# Shaping a nanobody against a hemerythrin-like protein

The starting design is a nanobody that lies against helices of a hemerythrin-like domain-containing protein from Oxalobacteraceae.

Target sequence: MHTDDAVQRARLTALGRALRDLHKQLIHIESQYFGAVGSPLELLQLVTNHPNFAWLQKLSGLMTQMDERLDDEEPVTAEDAVTYRRAIESLIGPSEQGDLEFRAKYNAMLHDGPELVMAHGAVRKQLSEIVAIGDPA

Starting nanobody: DVQLVESGGGLVQAGGSLRLSCAASGFTFSKVDMYWGRQAPGKGREWVSGIFVKNGEIAYASSVKGRFTISRDNAKNTLYLQMNNLKPEDTALYYCAKARPDYPFLVYWGQGTQVTVSS

Predicted complex (target, then binder):
């Protein structure tokens, strides 16, 4: 597997797109408990500050970091991409080790959310494309 | 690189006015939704006002409506917040922010400028 900057950027870009779809589904599910939200600014206020959304900030934080990394001109290495893969897998699996608090909330939503299951699968597909130096292709 | 640099904060007595500026660079300013947010000590970050590319739509938090005015100057790549009739509860670090164009829940923040309103 060739590990040049362009390949790694393409992989993180595709992962970022899948993560935004996943995050959107999580926001949608959490927001259902608040009824109709009158404006985009009100929804943004809720997502930013309400305790029910606080757990999601671990995911959105990684997404923001990845976007900022992709806006940086410093070349992206395979190890950079693997670091993001491992951080995301800590939150959503499948590894046994990870963020148990996030996973408890996340997995509960997966069991009852068919749209979320599809978004989860799309993220897992993109994660599988990211390989460490020396990993089989 | 995206940069958002706020200025115009300071110490002001209640009832006074301040005008905040946010100098933006590294993106096409006229095509991006822009926001002001603030964070008071010991509290979470609060959205204050937004100005949207589509139709120039403007929104305000209820706590500042009628006192604050958001505007943008696309020729100068600058976002403004005119703050009138300031109150001690307006004391906060004020942040300029831009949304990601295709996903508004990812937001890029400036460093902030301090506004302190004394009674």
């Amino acid at each position: 597997m060739h590990t040049d900057d362009a390949v790694q950027r393409a992989r993180l870009t595709a992962l970022g797109r899948a993560l935004r779809d996943l995050h959107k589904q999580l926001i949608h599910i959490e927001s259902q408990y608040f009824g109709a939200v009158g404006s985009p600014l009100e929804l943004l206020q809720l997502v930013t500050n309400h305790p029910n959304f606080a757990w999601l900030q671990k995911l959105s934080g990684l997404m923001t970091q990845m976007d900022e990394r992709l806006d940086d001109e410093e070349p992206v290495t395979a190890e950079d991409a693997v670091t993001y893969r491992r951080a995301i897998e800590s939150l959503i699996g499948p590894s046994e080790q990870g963020d148990l608090e996030f996973r408890a909330k996340y997995n509960a939503m997966l069991h009852d959310g068919p749209e979320l299951v599809m978004a989860h699968g799309a993220v897992r597909k993109q994660l599988s494309e990211i390989v460490a130096i020396g990993d089989p292709a | 690189d995206v940069q958002l640099v706020e200025s115009g904060g300071g110490l002001v007595q209640a009832g006074g006015s301040l005008r905040l500026s946010c100098a933006a660079s590294g993106f096409t300013f006229s095509k991006v939704d822009m926001y002001w947010g603030r964070q008071a000590p010991g509290k979470g970050r609060e959205w204050v006002s937004g100005i949207f590319v589509k139709n120039g739509e403007i929104a305000y938090a209820s706590s500042v409506k009628g006192r604050f005015t958001i505007s943008r100057d696309n020729a100068k790549n600058t976002l403004y917040l005119q703050m009138n009739n300031l109150k001690p509860e307006d004391t906060a670090l004020y942040y300029c922010a831009k949304a990601r164009p295709d996903y508004p829940f990812l937001v890029y923040w400036g460093q902030g400028t301090q506004v302190t309103v004394s009674s």

All structures and outcomes are computed rather than measured, with each comparison resting on a score for the predicted interface. Numbering runs sequentially along each chain, without an antibody scheme.

The binder's framework residue W47 rests against target L41, L44, Q45 and T48. From the binder's third binding loop, CDR3, F105 reaches a hydrophobic patch and L106 meets target S60 and M63. The same loop's R100, Y103 and Y108 face charged surfaces that include target R20, K24, D67 and E68.

## F to W at position 105

What does a larger ring do in CDR3? F to W at position 105 scores about the same, so the starting design remains the current lead. Tryptophan keeps phenylalanine's contacts with target I27 and L43 but gives up L44 and V47.

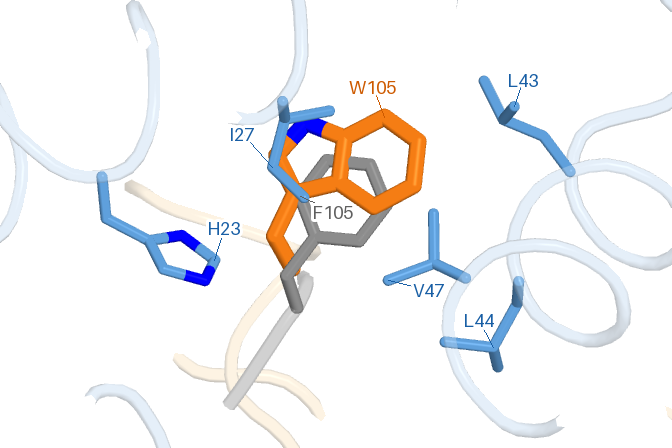
F to W at position 105, with the old side chain gray, the new one orange, and target I27, L43, L44 and V47 blue. Throughout, dashed lines are the polar contacts of just the one model drawn; the text counts only contacts that most of the models share.

## Y to K at position 103, F to I at position 105

Can lysine and isoleucine replace these CDR3 aromatics? The pair is far inferior by the score. It removes Y103, which hydrogen-bonds to target H23 and the backbone of K24, along with F105's ring. The variant cannot be placed reliably, and neither substitution can be singled out.

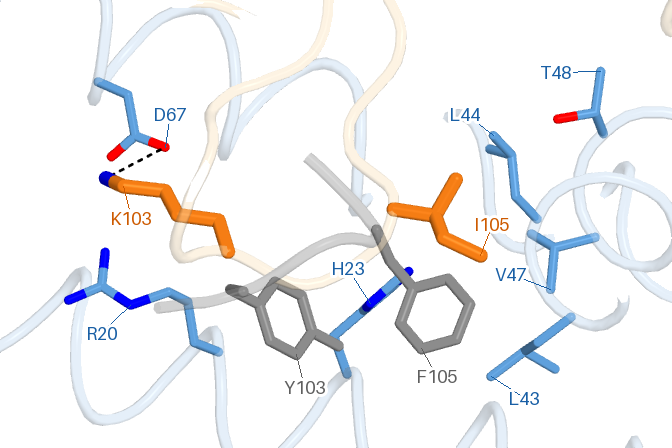
Y to K at position 103 and F to I at position 105, with target R20, H23 and L44.

## R to E at position 100, D to L at position 102

How does CDR3 take one charge reversed and another removed? By the score, this design is inferior. Previously R100 formed a salt bridge with target D67, and D102 grazed target R20. Glutamate might repel D67, but the new arrangement is too uncertain to confirm that.

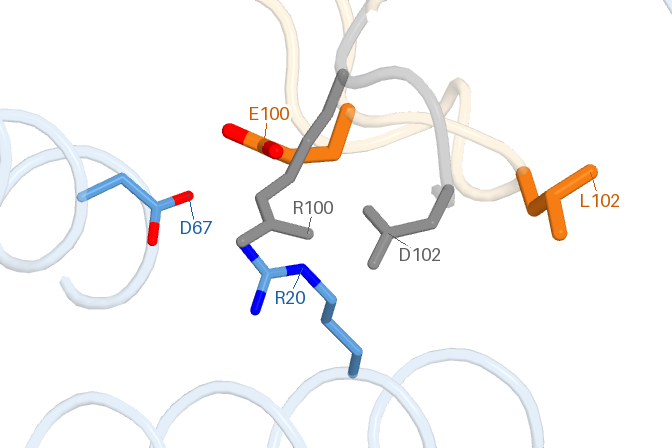
R to E at position 100 and D to L at position 102, with target R20 and D67.

## P to I at position 104

What happens when CDR3's rigid P104 becomes isoleucine? The score is essentially unchanged. Proline brushes target L44, while isoleucine brushes both P40 and L44, and binder Y35 gains contact with target L41. The substitution is not kept.

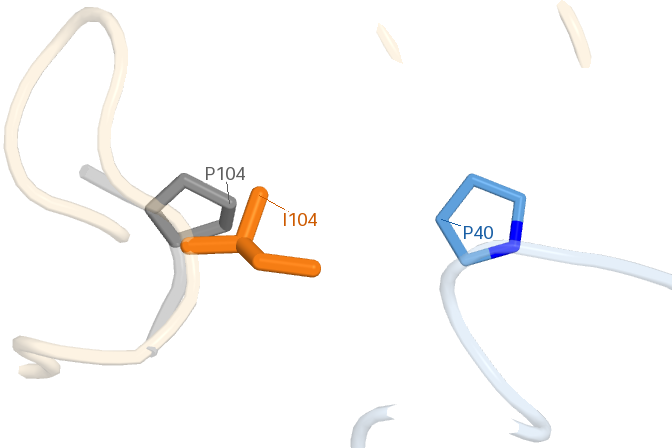
P to I at position 104, with target P40.

## Y to T at position 103, F to M at position 105

Can threonine and methionine replace the aromatics at 103 and 105? This trial comes out about level and is set aside. T103 retains only target R20, M105 lies against target H23, I27 and V47, and binder Y108 loses its hydrogen bond to target D67. Binder Y35 picks up target L41. Apparently neither replaced ring is indispensable.

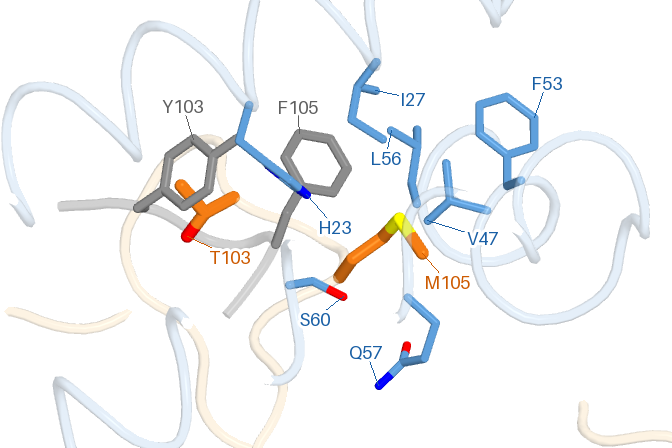
Y to T at position 103 and F to M at position 105, with target H23, I27 and V47.

## R to K at position 100, F to W at position 105

What comes of two conservative substitutions, lysine at 100 and tryptophan at 105? Together they are inferior by the score, with no dependable model of the complex. Since tryptophan alone makes little difference, suspicion falls on lysine or the combination. Lysine keeps the charge but may meet target D67 differently.

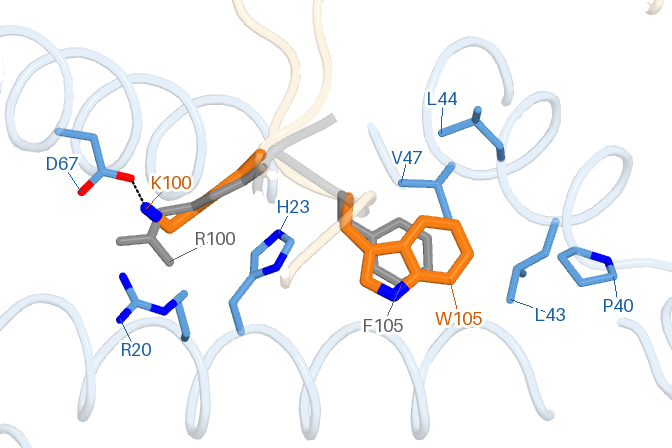
R to K at position 100 and F to W at position 105, with target R20, L44 and D67.

## Y to V at position 35

Does shrinking this CDR1 tyrosine to valine matter? The score hardly moves, and the current lead stands. Tyrosine rests on target L44, whereas valine makes no lasting contact, suggesting that this packing contributes little.

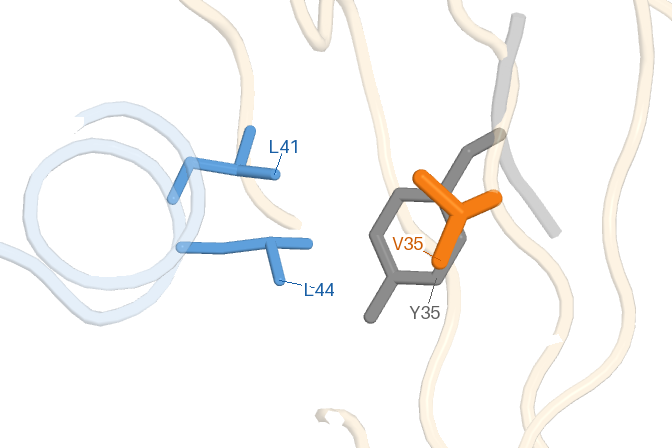
Y to V at position 35, with target L41 and L44.

## V to P at position 53, P to L at position 104

What if CDR2 gains a proline while CDR3 trades one for leucine? The result is a near tie and is not carried forward. Position 53 stays off the target. L104 settles against target P40 and L44, and binder Y35 and F105 add target L41 and H23 respectively. The contacts do not explain why more packing earns nothing.

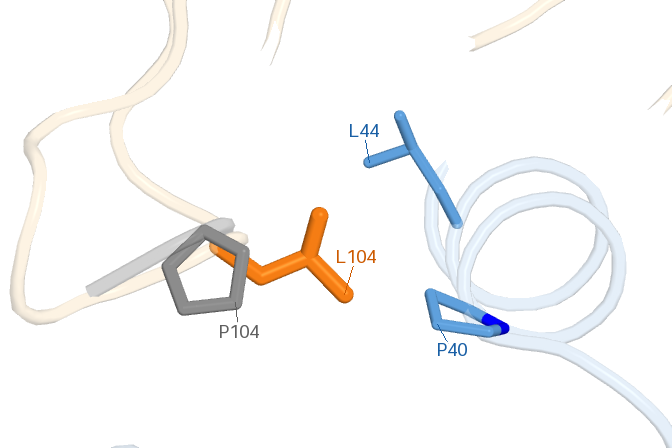
P to L at position 104, with target P40 and L44.

## F to L at position 105, L to R at position 106

How do leucine and arginine fare side by side in CDR3? They prove inferior by the score, and their contacts are uncertain. Leucine may cover less of F105's hydrophobic patch, or arginine's charge may be unwelcome where L106 meets target S60 and M63.

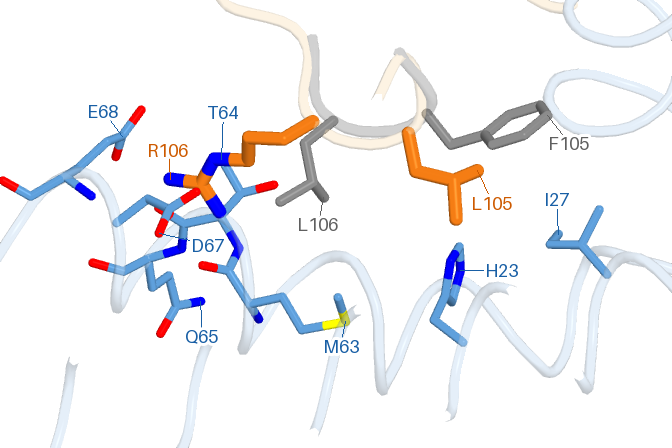
F to L at position 105 and L to R at position 106, overlaid on the earlier pose, with target I27, M63 and D67.

## N to E at position 55

What does an acid do at this CDR2 position? N to E at position 55 is superior by the score and gives the new current lead. Asparagine has no stable contact, while glutamate lies against target P40. No salt bridge appears, so longer reach is a plausible reason.

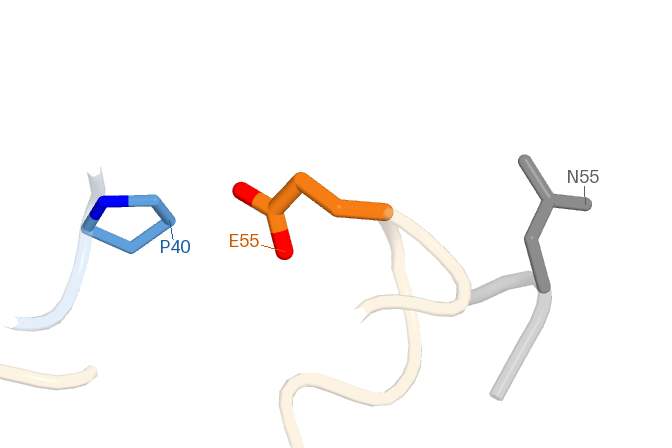
N to E at position 55, with the old binder overlaid on the new pose beside target P40.

## G to T at position 50, F to P at position 105

How does the design respond to threonine in CDR2 and proline in CDR3? It is far inferior by the score and finds no convincing placement. G50 skims target L41, so threonine could crowd that spot. Proline removes F105's ring from the hydrophobic patch and may also distort the loop.

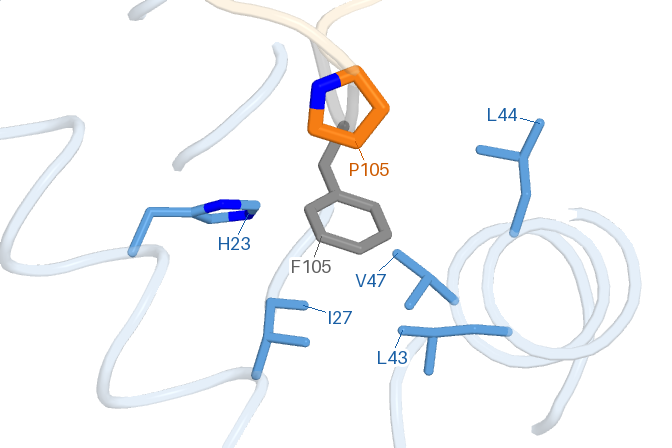
F to P at position 105, overlaid on the earlier pose, with target I27, L43, L44 and V47.

## A to V at position 59

What does a little more bulk do in CDR2? Valine at 59 is inferior by the score. Like alanine, it touches target L41, but binder F52 loses its own contact with L41. The branched side chain may displace that neighbor.

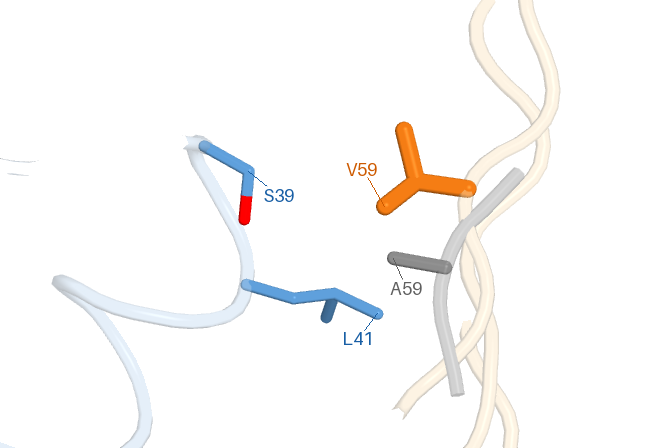
A to V at position 59, with target S39 and L41.

## R to G at position 100, P to G at position 101

What follows from two adjacent glycines in CDR3? The design is superior by the score and becomes the current lead, retaining E55. G100 only grazes target R20, and position 101 remains out of contact. The salt bridge to target D67 disappears, as do binder Y103's hydrogen bond to the R20 backbone and binder L106's packing there. Relief of repulsion between binder R100 and target R20, or a freer loop, may outweigh those losses.

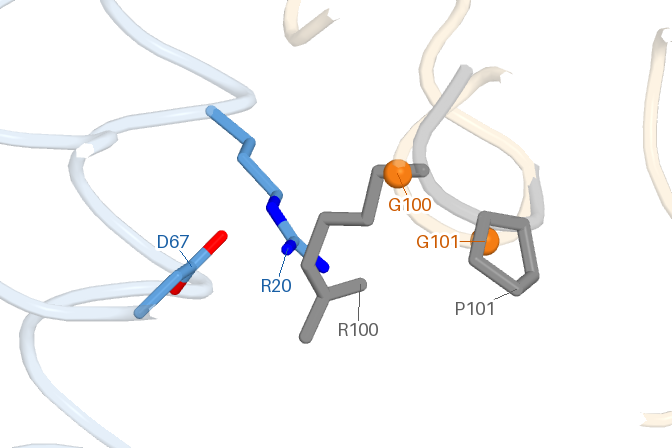
R to G at position 100 and P to G at position 101, with target R20 and D67.

## P to Y at position 104, F to N at position 105

Can CDR3's aromatic move back one place, with asparagine following it? By the score the variant is far inferior, and its position on the target is unresolved. A polar amide probably suits target I27, L43, L44 and V47 poorly, though tyrosine could also disturb P104's glancing fit beside L44.

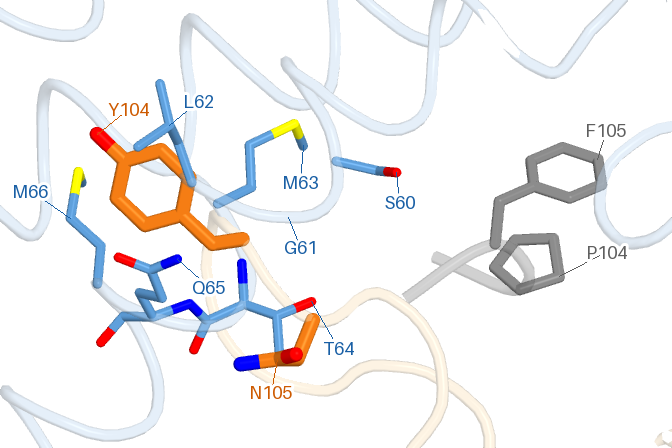
P to Y at position 104 and F to N at position 105, overlaid on the earlier pose, with target S60, M63 and T64.

## F to Y at position 52, G to R at position 100

What if arginine returns to CDR3 while CDR2's F52 gains a hydroxyl? This combination is inferior by the score. R100 forms salt bridges with target D67 and D71, but Y52 only skims target P40 and L41, where phenylalanine packed. Binder E55 and E57 also leave P40, and binder Y108 loses its hydrogen bond to D67. These losses seem to outweigh the new charge pairing.

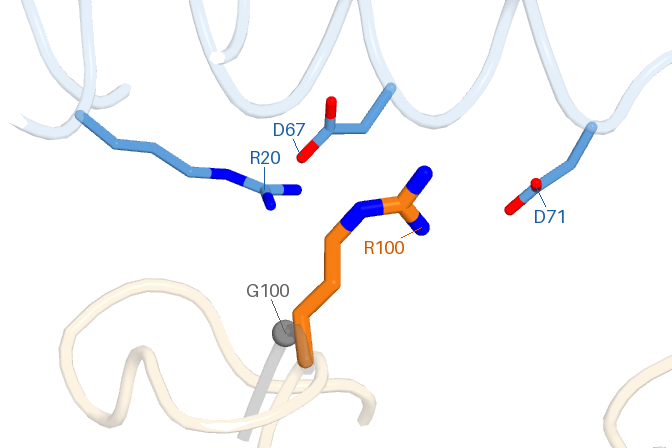
G to R at position 100, with target R20, D67 and D71.

## Y to D at position 103, Y to R at position 108

What happens when two CDR3 tyrosines become opposite charges? The design is far superior by the score, and both substitutions are kept. D103 preserves tyrosine's contacts with target R20, H23 and K24, including the H23 hydrogen bond, but not the bond to K24's backbone. R108 exchanges a hydrogen bond to target D67 for salt bridges with target E68 and D71.

Binder D102 now pairs with R20 and hydrogen-bonds through the backbone to K24, despite approaching target D21. Better charge matching is the likely explanation, though neither substitution is tested alone.

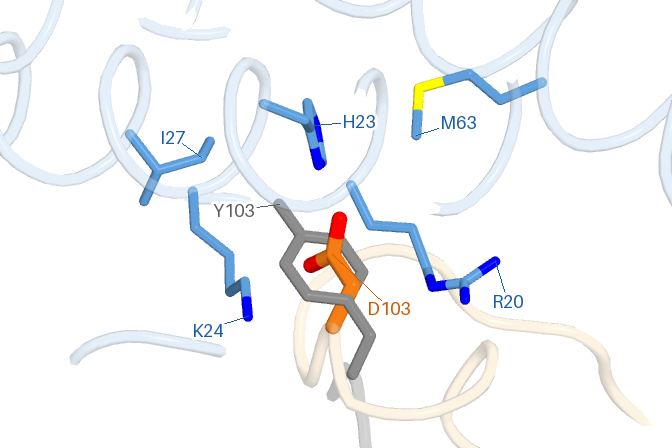
Y to D at position 103, with target R20, H23 and K24.

## What this target wants from a binder

The best design overall is this last one, far superior to the start by the score. It carries N to E at position 55, R to G at position 100, P to G at position 101, Y to D at position 103 and Y to R at position 108.

Final nanobody: DVQLVESGGGLVQAGGSLRLSCAASGFTFSKVDMYWGRQAPGKGREWVSGIFVKEGEIAYASSVKGRFTISRDNAKNTLYLQMNNLKPEDTALYYCAKAGGDDPFLVRWGQGTQVTVSS

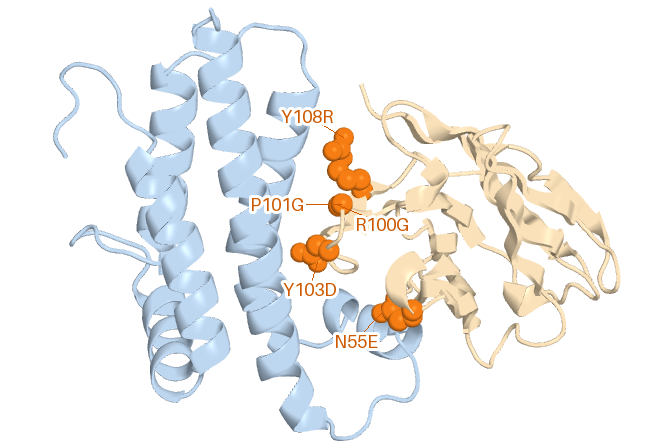
The final complex, with the target pale blue, the binder pale orange and side chains that differ from the start as orange spheres.

The predictions favor a hydrophobic center, with binder W47 against target L41 and L44, F105 against target I27, L43, L44 and V47, and L106 beside target M63. Position 105 appears to prefer a large nonpolar side chain: tryptophan is tolerated alone, and methionine alongside T103. Designs with isoleucine, leucine, proline or asparagine there all fall behind, although each carries a second substitution.

Around target P40 and L41, the favored CDR2 keeps phenylalanine at 52, glutamate at 55 and a small alanine at 59, where valine is best avoided. Binder positions 35 and 104 tolerate the aliphatic replacements tried, without gain.

On the charged surfaces, the predictions favor binder acids at 102 and 103 facing target R20 and K24, and arginine at 108 facing target E68 and D71. They also prefer glycines at 100 and 101 to the original arginine and proline, so a modelled salt bridge is best weighed together with its neighboring charges and the packing around it.